Q: How does a binder grip a site where aromatic side chains lie among small serines on beta strands, bordered by acidic loops? The target is a DUF1292 domain-containing protein from Desulfobacterales, and the binder is a nanobody.

Target sequence: MELDQTMEAYGFKISSSCSGFEWYVKEVEYKGNDAFVTITADDELHLPESVDEPVVVNITDHNSGNELETPQRFESLKSYLDTLNPPS

Starting nanobody: QVQLQESGGGSVQAGGSLRLSCVASGSSEKPIVMDWYRQAPGKQRELVAGINKRGRALYGDFVKGRFTISRDNAKNTVYLQMDSLKPEDTAVYYCAAPFFGEDGYAYDYWGHGTQVTVSS

Modelled complex:
Amino acid sequence: MELDQTMEAYGFKISSSCSGFEWYVKEVEYKGNDAFVTITADDELHLPESVDEPVVVNITDHNSGNELETPQRFESLKSYLDTLNPPS
Amino acid sequence: QVQLQESGGGSVQAGGSLRLSCVASGSSEKPIVMDWYRQAPGKQRELVAGINKRGRALYGDFVKGRFTISRDNAKNTVYLQMDSLKPEDTAVYYCAAPFFGEDGYAYDYWGHGTQVTVSS
């Protein structure tokens, strides 16, 4: 199963900068605010390459871009996805 | 409307230093990454450095520790400290950053550029 297709099923899109930063991103509502969830590999620079890879998850305010929580590290992308509603 | 404005360019002799600044305005959004690029006459635009909101930085291979990128999230400003400048660093330096649209995609915005000239 291709990782990008799995992430798309959970509602994530790939985004990147020309400088080489890459992340998965999903728009969510968080504590009453529009927000973005972003996911990177442990280095906070690139996409994870598999569901078994450790990840850092950020939640930022849609309007300000401020981090709404301290970034959270999950031992694997799969462990993070398991906290979400499964795709229907 | 999002606008990026560079400043701090100018002329300096080889071995000198310059500090570039770029401020983002027209939105309260703090972009997830802010970047510096450069373009010399007759050359392709190339990455100098990028920095995310947590301070993780990427540098172009040619930088080799001579430049340092930093950012002030409260001021929506990115900086480029350029030390040990060489004539081959002569270029127009551009600031760039993605801002999210309503569709959840990031769209790239670019400044007008600031000229850096290093004479021997």

A: It has to cover nonpolar surface while finding partners for the polar groups it buries. Every structure and outcome here is a computed prediction rather than a measurement. Numbering is sequential along each chain and follows no antibody scheme.

Q: What does K30N do in the binder's CDR1?

A: The modelled interface is essentially unchanged, so the starting design remains the current lead. K30 lies against target S64 and G65, with a backbone hydrogen bond to S64. Asparagine only grazes target G65 and N66, suggesting that the lysine's contacts are dispensable.

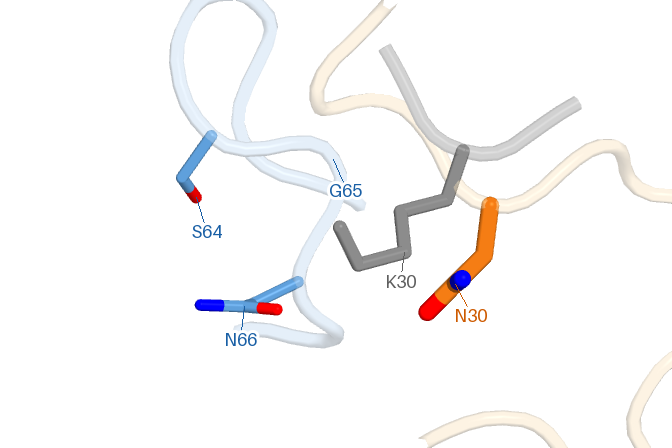
K30N beside target S64, G65 and N66, with the old side chain gray, the new one orange and target residues blue. Here and below, any dashes link polar atoms that lie close in one sampled model; the text counts only contacts that most of the models share.

Q: And G50Y/F100M, in CDR2 and CDR3?

A: The modelled interface improves greatly, and this variant becomes the current lead. Glycine hardly reaches target S19 and F21, whereas tyrosine rests against both and L45, plausibly filling empty space. Methionine keeps the phenylalanine's contact with target F36 but loses V25. This comparison cannot divide the credit.

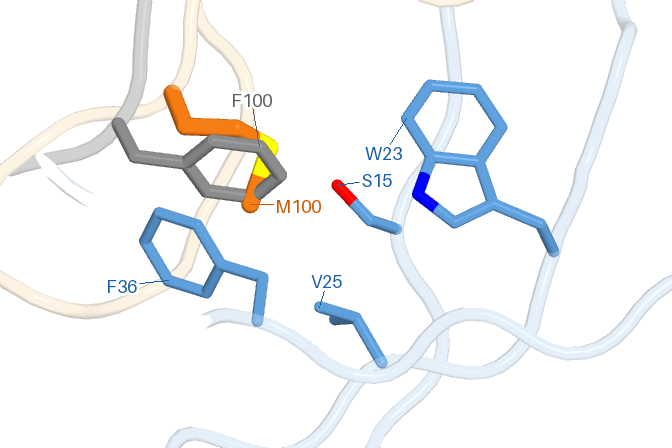
F100M near target W23, V25 and F36.

Q: What about E29R in CDR1, together with the reversal M100F?

A: The modelled interface deteriorates sharply. In the current lead, E29 makes a backbone hydrogen bond with target S64, and M100 meets target F36. The variant cannot be placed reliably, so its contacts cannot show which replacement is responsible.

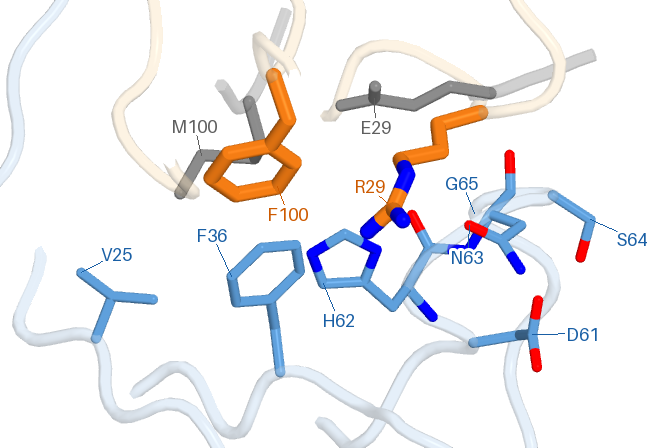
E29R/M100F laid onto the earlier pose, near target F36 and S64.

Q: How does R56Y/E102N fare, in CDR2 and CDR3?

A: Here the modelled interface deteriorates. R56 forms a salt bridge with target E44 and hydrogen bonds to the backbone of D42 and D43. Tyrosine only leans against target D43 and L45. Binder position 102 stays marginal either way, so lost pairing with the acidic loop is the likelier cause.

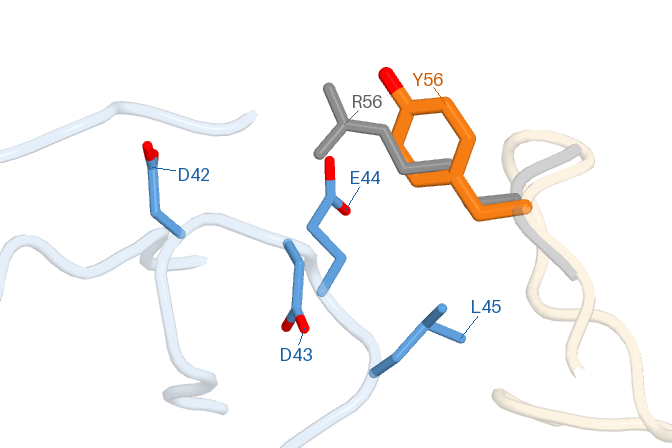
R56Y beside target D42, D43, E44 and L45.

Q: What comes of L58I/Y105G/A106L, in the same loops?

A: The modelled interface improves, making this the current lead. Isoleucine preserves the contact with target L45. Glycine gives up the tyrosine's contact with target K13, while L106 lies across target S15, S16 and F21, where alanine touched W23 and bonded to S15 through its backbone. Binder E102 and G104 gain backbone hydrogen bonds to target H62 and S15, respectively. CDR3 seems better seated, though no replacement is isolated.

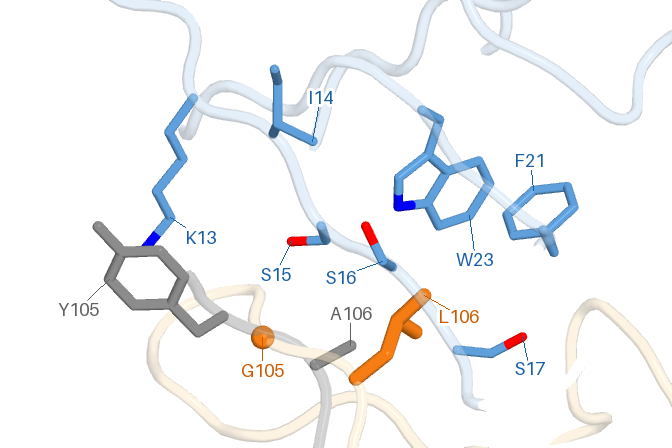
A106L and Y105G near target K13, S15, S16 and F21.

Q: What happens with R54P in CDR2 plus D103S/G104Q in CDR3?

A: The modelled interface deteriorates badly, leaving no dependable pose. In the current lead, R54 forms salt bridges with target E44 and E67, and the backbones of D103 and G104 bond to target K13 and S15. Proline removes a charge, and replacing glycine restricts the backbone; either could matter.

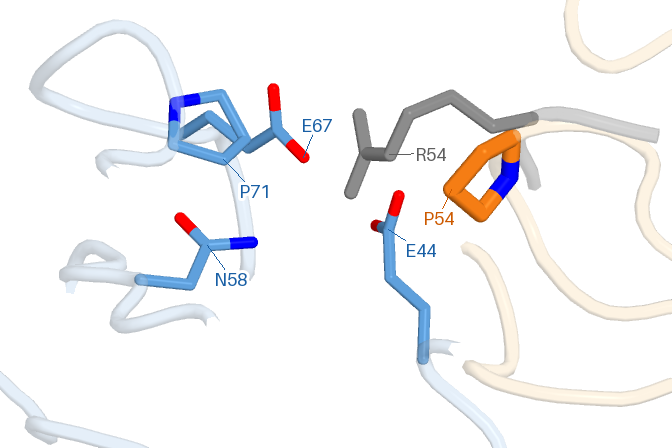
R54P laid onto the earlier pose, near target E44 and E67.

Q: And Y50A alone?

A: There is a large deterioration in the modelled interface. Tyrosine contacts target S19, F21 and L45 and hydrogen-bonds to H46, while alanine retains only F21. This supports the idea that the position needs a side chain large enough to span that patch.

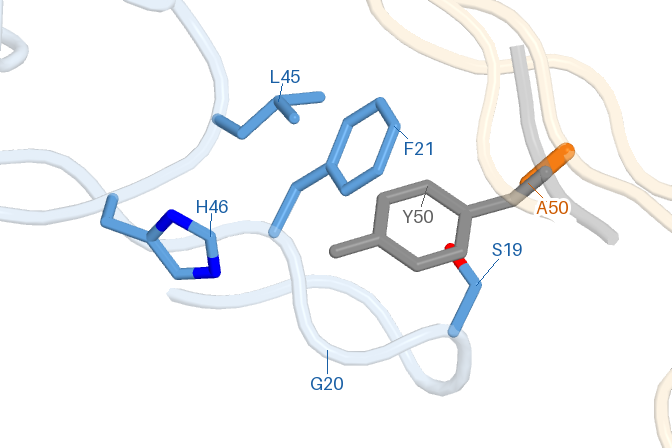
Y50A among target S19, F21, L45 and H46.

Q: What does I32A do in CDR1?

A: It improves the modelled interface and is carried forward. Alanine touches target F21 and W23 just as isoleucine does, and binder N52 gains a hydrogen bond to the backbone of target D43. A smaller side chain may let the nanobody settle more comfortably against the rings.

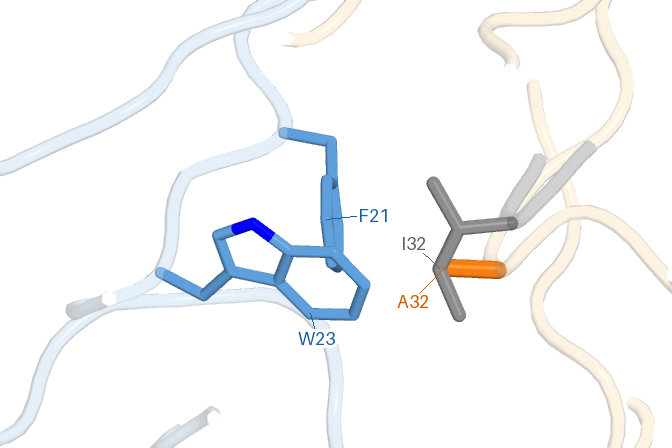
I32A beside target F21 and W23.

Q: And L106A in CDR3?

A: The modelled interface deteriorates severely. Leucine spans target S15, S16, F21 and W23 in the current lead, and with alanine no trustworthy placement emerges. Its nonpolar bulk appears to anchor CDR3 on the strands.

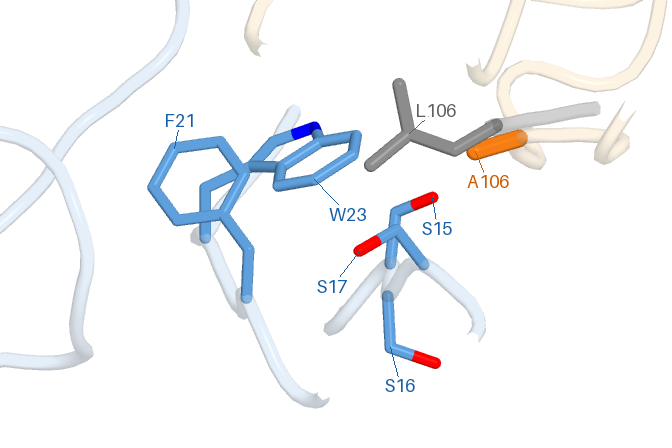
L106A near target S15, S16, F21 and W23.

Q: What about E29A/Y50G/G101A, across all three CDRs?

A: This variant's modelled interface deteriorates greatly, and the pose shifts. G50 only skims the target where tyrosine rested on S19 and L45. A29 loses the glutamate's packing against target G65, and A101 has no stable contact where glycine brushed target F36. Given Y50A, the missing ring is the main suspect.

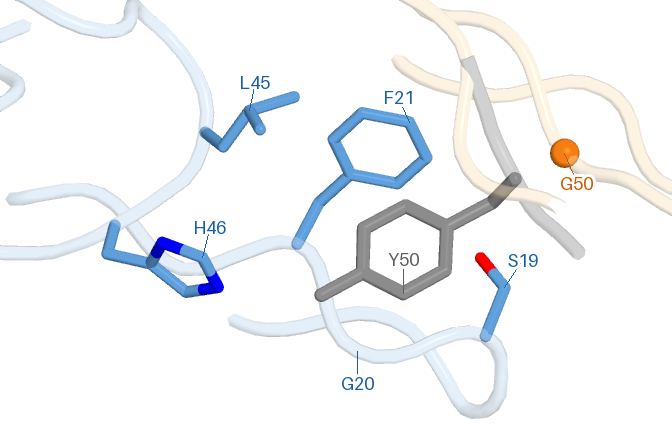
Y50G near target S19, F21 and L45.

Q: How does E29Y/G104S turn out, in CDR1 and CDR3?

A: The modelled interface deteriorates steeply, with no reliable pose. E29 ordinarily sits against target G65, and the G104 backbone bonds to target S15. Tyrosine might crowd the target loop, or serine might disfavor a bend that glycine allows.

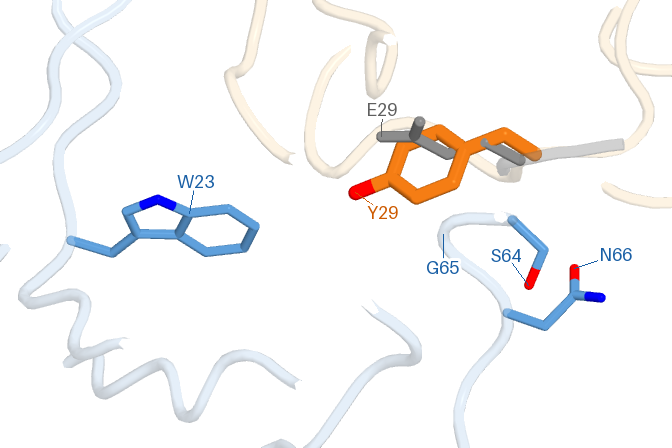
E29Y laid onto the earlier pose, near target S64, G65 and N66.

Q: What does E102D change in CDR3?

A: The modelled interface holds steady, and the current lead stays. Both acids touch target H62 and bond to it through their backbone, which may explain why side-chain length matters little.

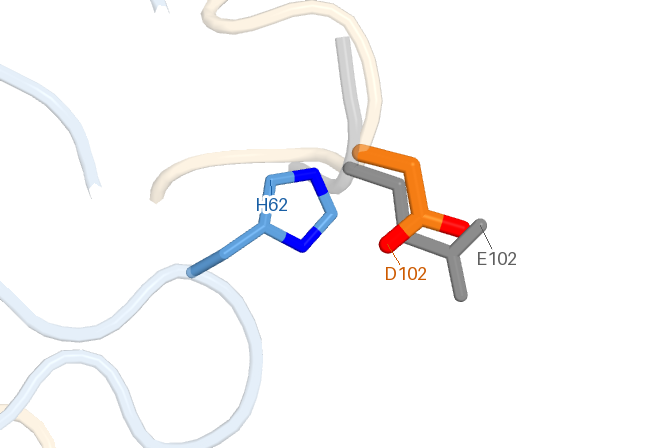
E102D beside target H62.

Q: And Y50H/N52H/L106F, in CDR2 and CDR3?

A: The modelled interface deteriorates heavily, and the new contacts are uncertain. The current lead uses Y50 and L106 for packing, while N52 hydrogen-bonds to the backbone of target D43 and E44. Histidine may reproduce neither the tyrosine's reach nor the asparagine's geometry, and phenylalanine may fit poorly where leucine does.

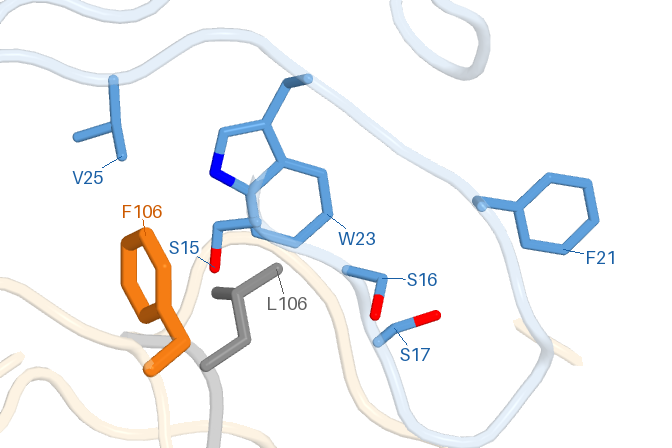
L106F near target S15, S16, F21 and W23.

Q: What about S28R/A32G in CDR1 with G101A in CDR3?

A: A large deterioration of the modelled interface follows, without a credible pose. In the current lead, S28 hydrogen-bonds to target N66, A32 meets target F21 and W23, and G101 grazes target F36. Arginine may be too long, or glycine may remove a useful methyl group.

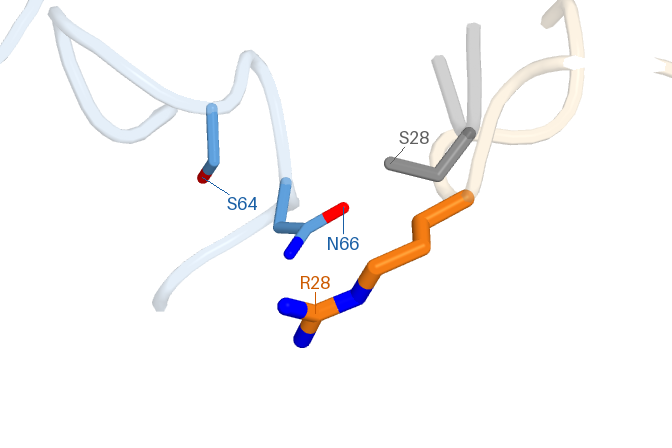
S28R near target S64 and N66.

Q: How does E29Q/V33F/N52V do, in CDR1 and CDR2?

A: The modelled interface deteriorates drastically, and the variant has no settled placement. Beforehand, E29 touches target G65 and V33 touches target F21, where phenylalanine could be too bulky. Valine also lacks the amide that N52 can offer the backbone of target D43 and E44. These effects cannot be separated.

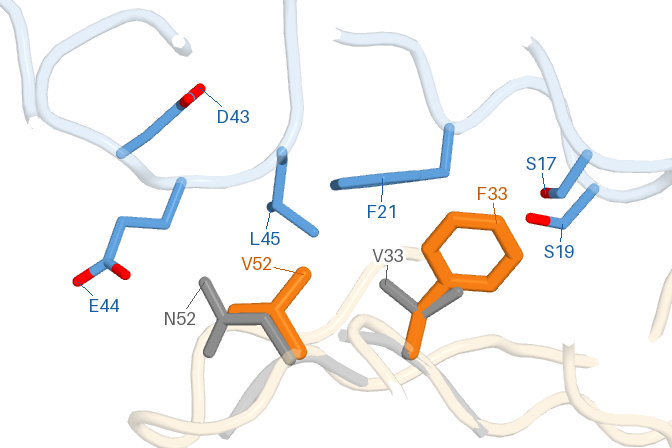
V33F and N52V laid onto the earlier pose, near target F21, D43, E44 and L45.

Q: And E29A/E102D?

A: The modelled interface stays much the same, so neither replacement is kept. Alanine still meets target G65, and aspartate keeps the contacts with target H62. The charge at binder position 29 looks unnecessary.

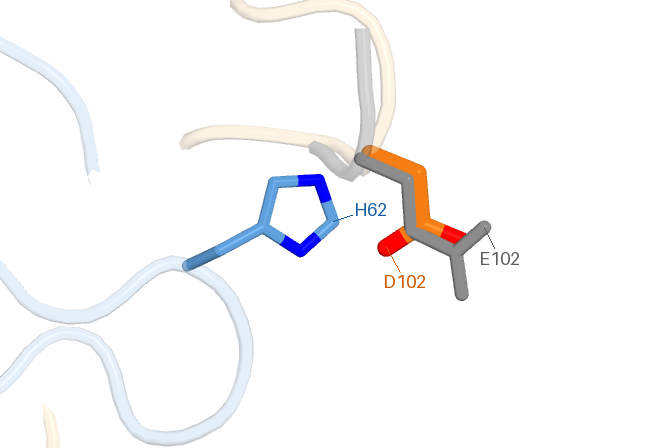
E102D next to target H62.

Q: What about G101A/E102D?

A: No appreciable change appears in the modelled interface, and the current lead stands. Binder position 101 still only brushes target F36, the H62 contacts persist, and binder S28 gains a hydrogen bond to the backbone of target S64. With both E29A and G101A tolerated alongside E102D, Y50G becomes a stronger explanation for the E29A/Y50G/G101A result.

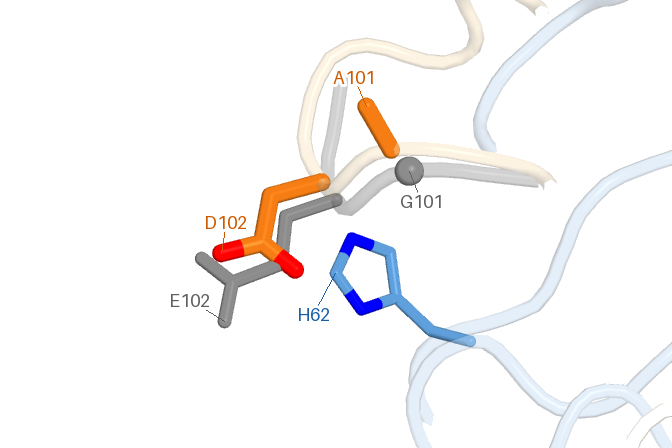
E102D and G101A with target H62.

Q: Which design is best overall?

A: The one carrying I32A/G50Y/L58I/F100M/Y105G/A106L. Its modelled interface is greatly improved over the start and is predicted with confidence.

Final nanobody: QVQLQESGGGSVQAGGSLRLSCVASGSSEKPAVMDWYRQAPGKQRELVAYINKRGRAIYGDFVKGRFTISRDNAKNTVYLQMDSLKPEDTAVYYCAAPFMGEDGGLYDYWGHGTQVTVSS

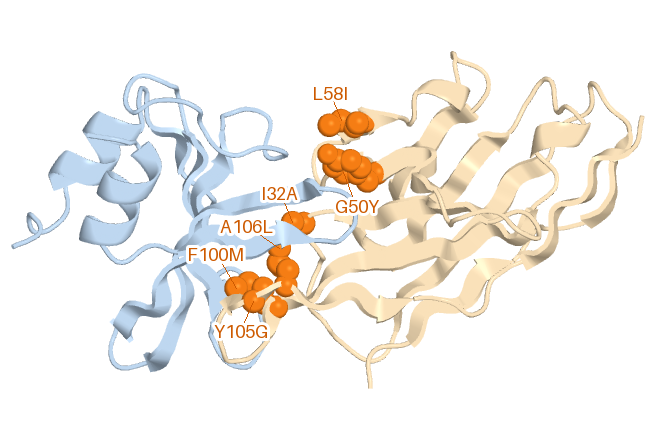
The final complex, with the target pale blue, the binder pale orange and side chains that differ from the start as orange spheres.

Q: What does this target want from a binder?

A: The predictions favor carefully sized packing around target F21, W23 and L45. Single replacements give the clearest evidence: tyrosine at binder position 50, leucine at 106, and a small alanine rather than isoleucine at 32. Binder M100 extends the cover to target F36, though its own contribution is not isolated.

Less directly, they favor polar partners for the acidic loop around target E44, supplied by binder N52, R54 and R56, and a CDR3 backbone able to bond to target K13, S15 and H62. Binder positions 29, 30, 101 and 102 tolerate the modest replacements described. The predictions argue against shrinking Y50 or L106 and, from combined replacements only, against bulky residues in CDR1, removing the CDR2 arginines, or replacing N52 or G104.